# Reading a minibinder's interface with RNA pyrophosphohydrolase

Our target is RNA pyrophosphohydrolase from Alphaproteobacteria.

Target sequence: MSKLPYRPCVGIMLLNASNKVWIGRRAMKRSVQQDEPGSWQMPQGGIDEGEDPLPAALRELEEETGISDVEVIGQTENWLTYDLPEHLVGKALKGKYCGQKQKWFAMRYLGNDSAIDLSKAEDDEFDDWRWEDAAQLPGLIVEFKRPVYEQVVEHFAHLTA

Starting binder: GLANMSTDLLEDKLAERLYLYAKYYSTEEGVPTEEQRRRYSAKGMTPAEQRARVKRMRENILLDMADIKAELARR

Every structure we discuss, and every effect of a mutation, is computed rather than measured.

## 1. E16I

We begin on the binder's first helix, where Glu16 forms salt bridges with the target's Arg26 and Lys145. E16I likely leaves the binder on par with the baseline, our starting design, which we keep. Isoleucine rests against target Arg26, Val142 and Phe144, so nonpolar contact may repay the lost charge pairs.

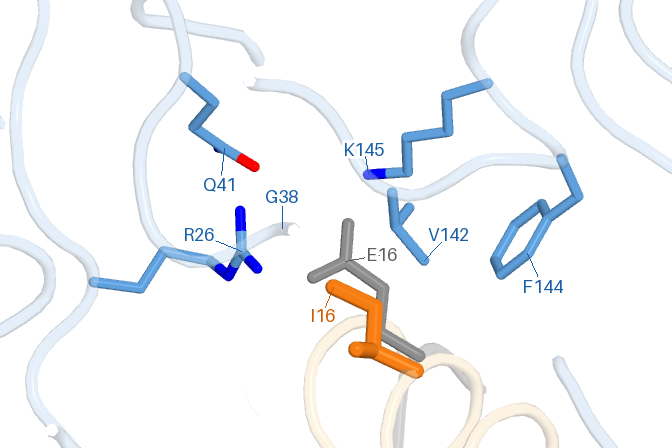
E16I beside target Arg26, Val142, Phe144 and Lys145, with the old side chain gray, the new one orange and target residues blue. In every panel, a dashed line is a polar contact in that particular model; the text goes by what most predictions agree on, which may be fewer bonds.

## 2. D8N/E11K/D67L

The binder's Asp8 and Asp67 pair with target Arg7 and Arg30, while its Glu11 meets target Leu93 and Lys94. With D8N/E11K/D67L, the predicted interaction loses strength against the baseline. No reliable pose emerges, but removing three acids that face basic residues is a plausible cause.

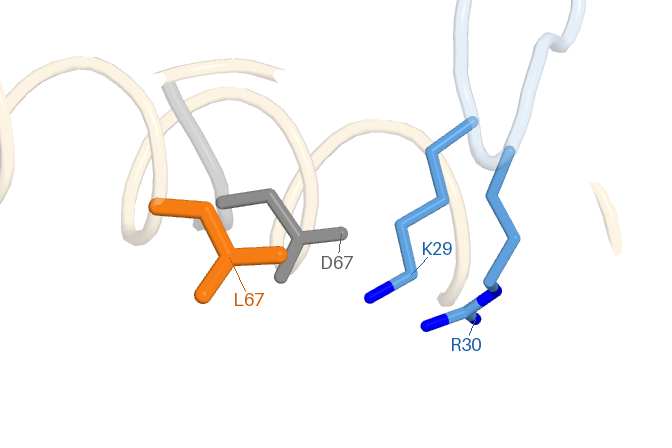
D67L beside target Lys29 and Arg30.

## 3. R17L

Binder Arg17, on the first helix, lies against the target's Met28. Set against the baseline, R17L is predicted to be better, and we carry it forward. Leucine only grazes target Met28 and Ser31, but the binder's third helix gains contacts with target Arg30 and Ser31. Perhaps removing a long, positive side chain lets that loop settle closer.

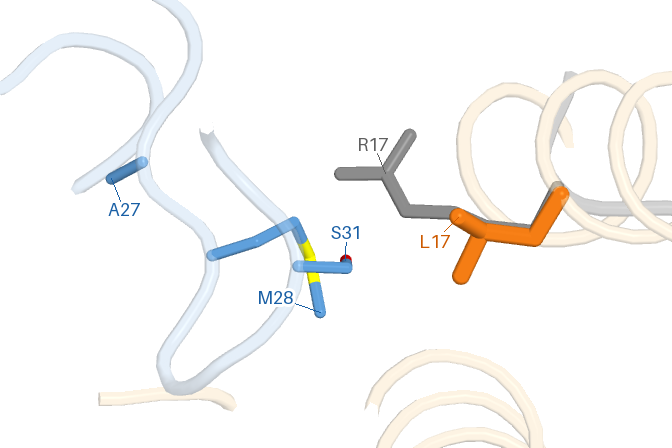
R17L with target Ala27, Met28 and Ser31.

## 4. Y19F/R39H

Binder Tyr19 sits among target Pro85, Val142 and Phe144 and hydrogen-bonds to Glu143; binder Arg39 pairs with target Glu36. The Y19F/R39H variant is expected to engage the target less strongly than the baseline. Phenylalanine keeps the packing without the hydrogen bond, and histidine trades the salt bridge for a bond to the target's Asp35 backbone. Either loss could matter.

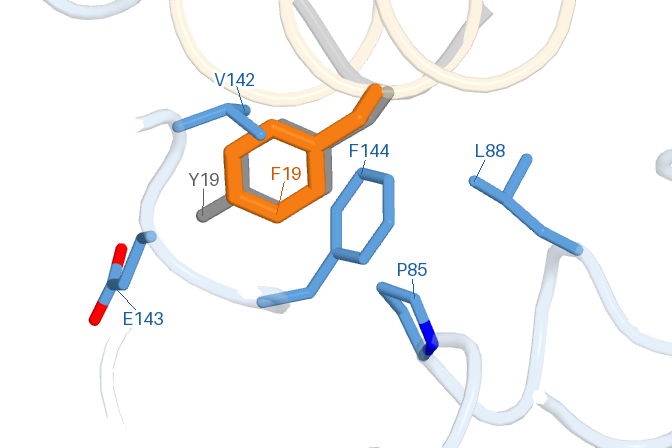
Y19F among target Pro85, Val142, Glu143 and Phe144.

## 5. L20Y

Binder Leu20 only brushes the target's Val142. What happens to predicted binding with L20Y? It stays put, as does the baseline. Tyrosine reaches target Gln33, Glu36 and Pro37, but the binder's Arg39 and Tyr40 lose contacts on that same loop, so the changes may cancel.

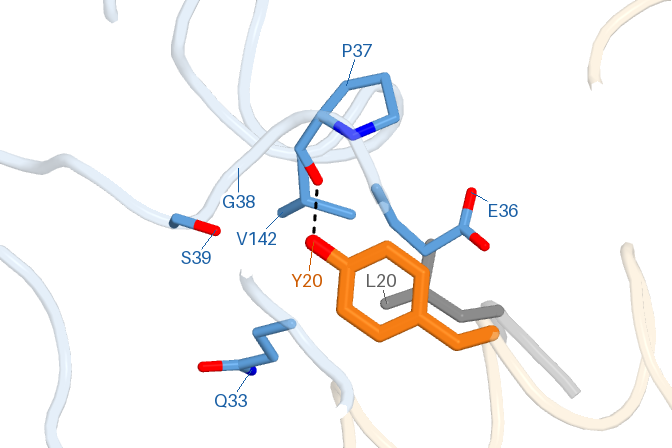
L20Y with target Gln33, Glu36, Pro37 and Val142.

## 6. G1S/L9T/Y19I

The binder's Gly1 backbone bonds to target Asp124, its Leu9 leans on target Glu125, and its Tyr19 covers the patch around target Phe144. When we apply G1S/L9T/Y19I, modelled contact should strengthen, and this becomes the baseline.

Serine keeps the backbone bond, threonine hydrogen-bonds to target Asp123, and isoleucine meets target Pro85, Leu88 and Phe144. A hydroxyl plausibly suits the acidic loop better than leucine does, though we cannot credit any single mutation.

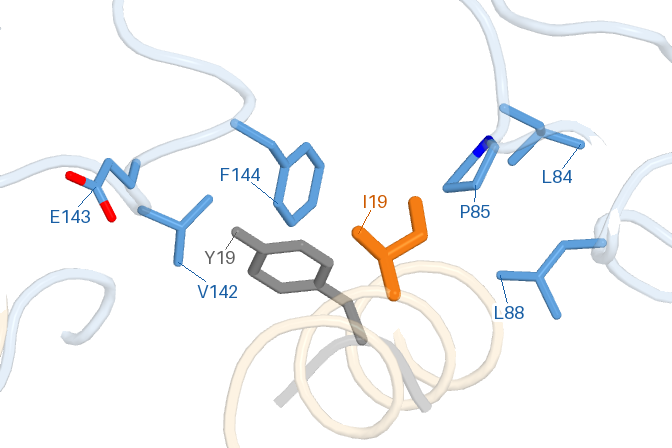
Y19I among target Pro85, Leu88, Glu143 and Phe144.

## 7. L17Y/L20P/L63Y

This trial replaces three binder leucines: Leu17 near target Ser31, Leu20 against target Val142 and Phe144, and Leu63 against target Arg30. L17Y/L20P/L63Y is predicted to make a far poorer binder than the baseline. We have no dependable pose to inspect. Proline may disrupt the first helix, although the two bulky tyrosines could also contribute.

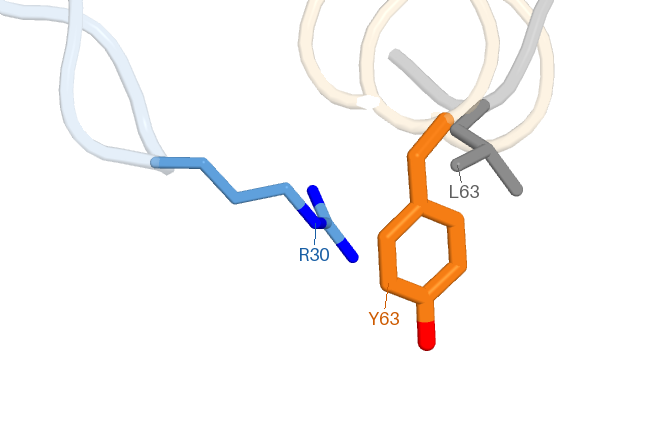
L63Y beside target Arg30.

## 8. L17M

Binder Leu17 makes only glancing contact with target Ser31. With L17M, the computed interaction keeps the strength of the baseline, and leucine stays. Methionine reaches the target's Met28, suggesting that either uncharged, greasy side chain serves here.

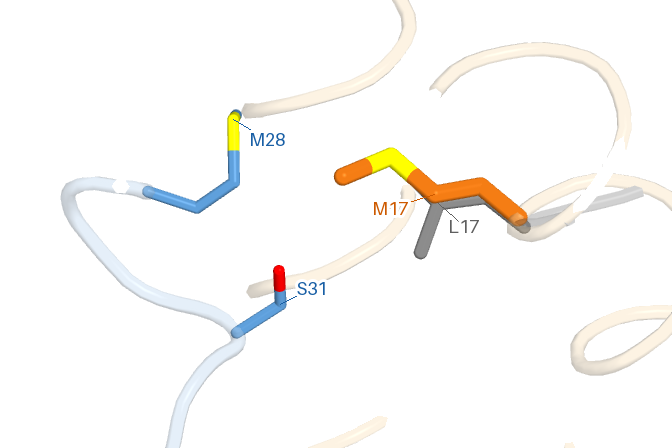
L17M with target Met28 and Ser31.

## 9. D64H

On the binder's third helix, Asp64 touches target Met28, forms a salt bridge with Arg30 and hydrogen-bonds to Ser31. Compared with the baseline, D64H is predicted to be far worse. Histidine makes none of those contacts and merely skims target Ala27. Because this mutation stands alone, we can infer that the small carboxylate is an important anchor.

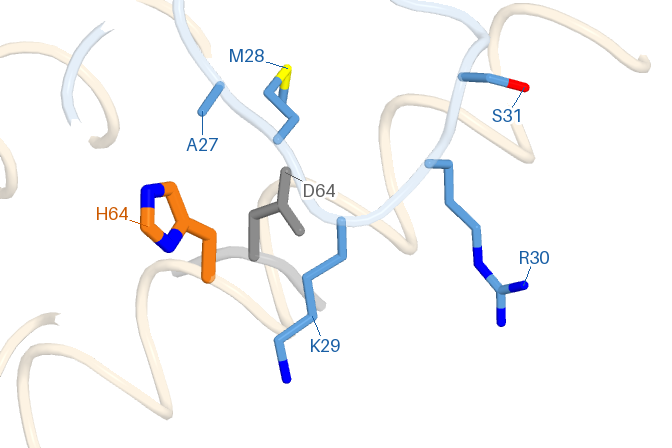
D64H with target Ala27, Met28, Arg30 and Ser31.

## 10. K43H

Lys43, on the binder's second helix, forms a salt bridge and a hydrogen bond with target Asp35. The K43H variant is expected to engage about as strongly as the baseline, which stands. Histidine holds no lasting contact with the target, so this particular charge pair appears dispensable.

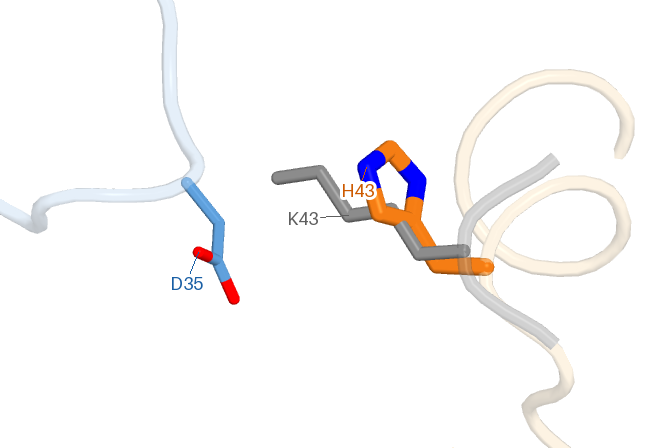
K43H beside target Asp35.

## 11. I19E/I61M

Binder Ile19 nestles against target Pro85, Leu88 and Phe144, while binder Ile61 scarcely reaches target Ser31. With I19E/I61M, predicted binding goes down from the baseline. Methionine remains peripheral, and glutamate keeps the packing while adding a hydrogen bond to target Tyr82. That bond may not cover the cost of placing a charge among nonpolar neighbours.

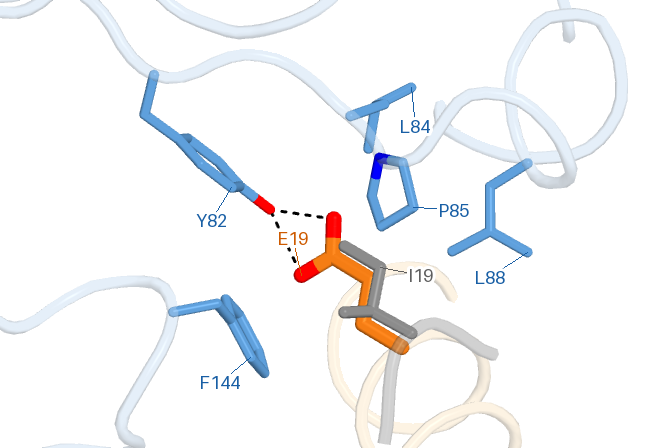
I19E among target Tyr82, Pro85, Leu88 and Phe144.

## 12. E11I/L17H/D64I

The binder's Glu11 rests on target Lys94, its Leu17 grazes target Ser31, and its Asp64 holds target Arg30 and Ser31. When we apply E11I/L17H/D64I, modelled contact should weaken sharply against the baseline. The pose is uncertain. Losing the aspartate is a likely contributor, given trial 9, but the other mutations may add to the damage.

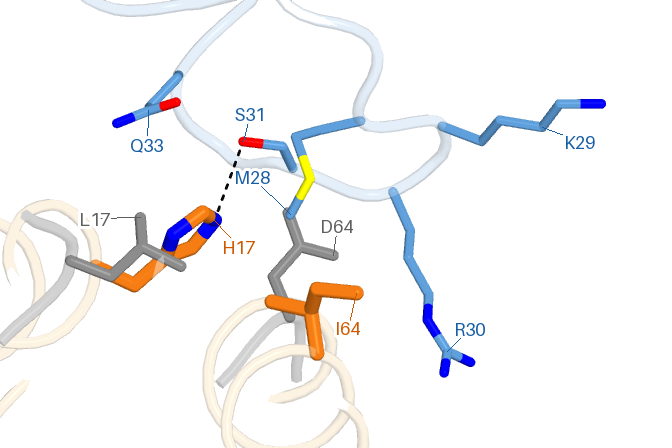
D64I and L17H with target Met28, Arg30, Ser31 and Gln33.

## 13. D8E

In the current baseline, binder Asp8 lies near a like charge, target Asp48. D8E likely gives an equivalent binder, so we keep aspartate. The longer glutamate pairs with target Arg7 and bonds to the Gly46 backbone, but it also approaches target Glu60, whose repulsion may offset the gain.

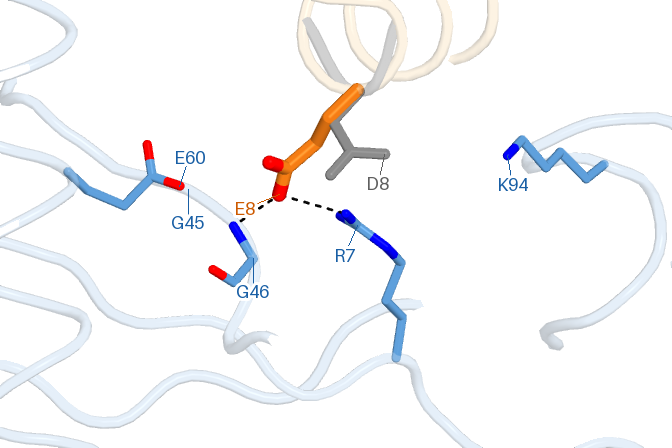
D8E with target Arg7, Gly46 and Glu60.

## 14. M5R/D64P/I68N

Binder Met5 touches target Ala27 and Asp124, binder Asp64 grips target Arg30 and Ser31, and binder Ile68 meets target Met28. With M5R/D64P/I68N, the predicted interaction loses a great deal of strength against the baseline. No trustworthy pose results. Proline removes the carboxylate and could bend the third helix, though this trial cannot separate the three effects.

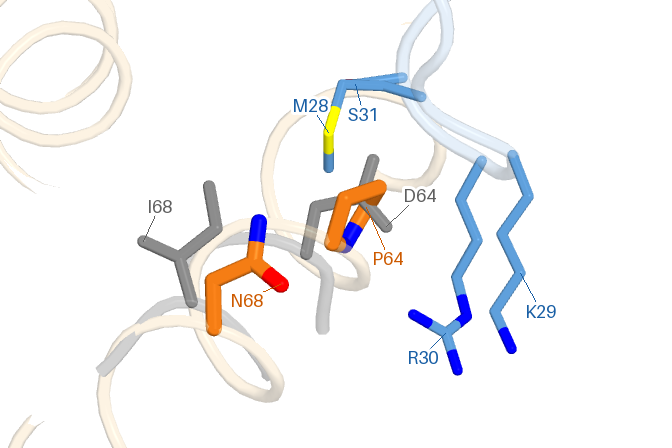
D64P and I68N, laid onto the earlier design's pose, with target Met28, Arg30 and Ser31.

## 15. E16T/I19Y

Binder Glu16 pairs with target Arg26 and Lys145, and binder Ile19 contacts target Pro85, Leu88 and Phe144. Against the baseline, E16T/I19Y is computed to be better, and we adopt both mutations.

Threonine hydrogen-bonds to target Arg26 and touches Val142, while tyrosine regains its bond to target Glu143. Both offer a hydroxyl alongside nonpolar surface, which may suit this mixed patch. Notice that tyrosine leaves in one improved variant and returns in another: grouped mutations cannot tell us whether it beats isoleucine.

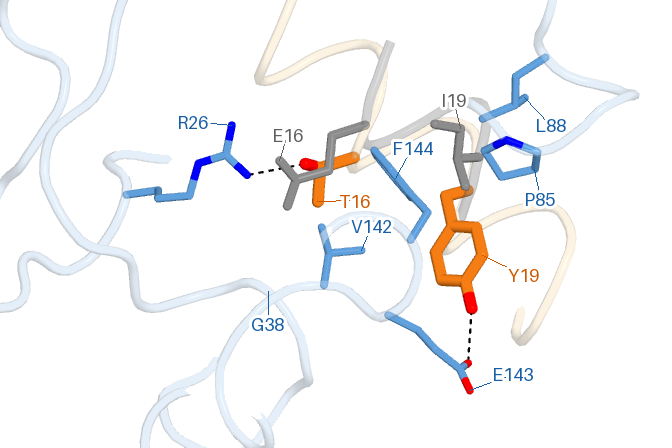
I19Y and E16T with target Arg26, Pro85, Val142, Glu143 and Phe144.

## 16. M5S/S6N/M57H

The binder's Met5 lies against target Ala27 and Asp124, its Ser6 bonds to target Asp123, and its Met57 covers target Ser31 and Gln33. The M5S/S6N/M57H variant is expected to engage less strongly than the baseline. The new serine and asparagine both bond to target Asp123, while histidine hardly reaches target Gln33. Lost methionine packing is a reasonable explanation.

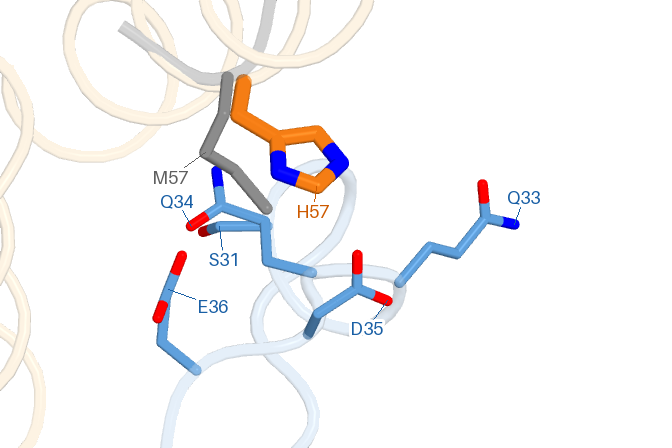
M57H with target Ser31, Gln33, Gln34 and Asp35.

## 17. S6H/T9S/D67E

Binder Ser6 bonds to target Asp123, binder Thr9 to target Asp123 and Glu125, and binder Asp67 pairs with target Arg30. What does predicted binding do with S6H/T9S/D67E? It falls below the baseline. Histidine bonds to target Glu63, serine holds only target Glu125, and glutamate pairs with target Lys29 and Arg30. The lost hydrogen bonds to target Asp123 may outweigh the additions.

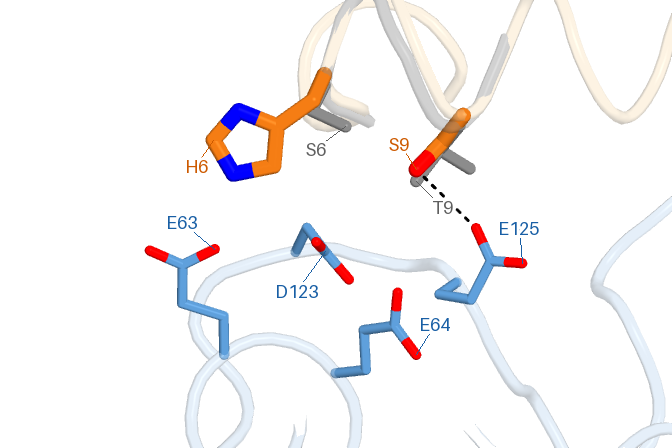
T9S and S6H with target Glu63, Asp123 and Glu125.

## 18. D8G/K13D/D64I

The binder's Asp8 pairs with target Arg7, its Lys13 bonds to the target's Ala27 backbone, and its Asp64 holds target Arg30 and Ser31. When we apply D8G/K13D/D64I, modelled contact should weaken greatly against the baseline. The new aspartate pairs with target Arg26, but glycine and isoleucine make little contact, and binder Asn60 and Leu63 lose contacts with target Arg30. Again, the third helix's anchor seems implicated.

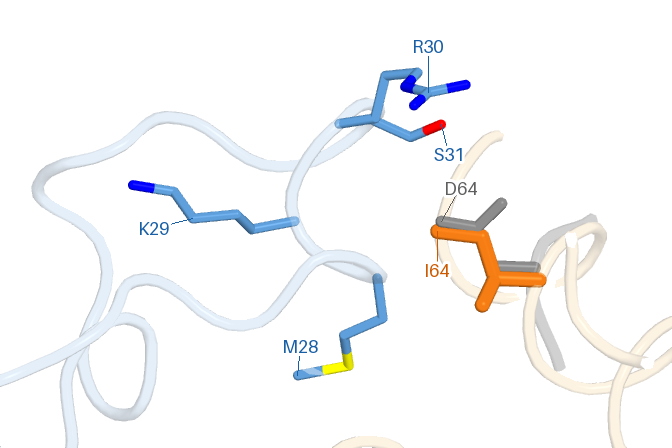
D64I with target Met28, Arg30 and Ser31.

## What the predictions favor

The best design comes from trial 15 and is predicted to bind far better than the start. It carries G1S/L9T/E16T/R17L, with tyrosine back at position 19.

Final binder: SLANMSTDTLEDKLATLLYLYAKYYSTEEGVPTEEQRRRYSAKGMTPAEQRARVKRMRENILLDMADIKAELARR

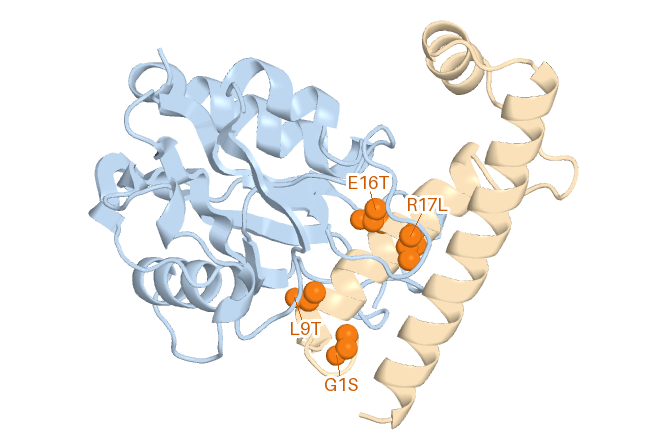
The whole final complex, with the target pale blue, the binder pale orange and side chains that differ from the start as orange spheres.

So what does this target want? Most clearly, the predictions favor aspartate at binder position 64, facing target Arg30 and Ser31; every variant that replaces it fares far worse. At binder position 17, they prefer leucine or methionine to arginine.

With less certainty, because these mutations come in groups, they favor binder Ser6 and Thr9 against the acidic loop around target Asp123, and methionines at binder positions 5 and 57. Around target Val142 and Phe144, they favor binder Thr16 with Tyr19, though isoleucine is tolerated at either position. The best design also keeps acids at 8, 11 and 67, facing the target's basic residues.

The predictions caution against stripping those acids together, putting a negative charge at binder position 19, or introducing proline into the helices. Finally, weigh each new contact against what it costs: tyrosine at binder position 20 and glutamate at 8 both reach more of the target without improving predicted binding.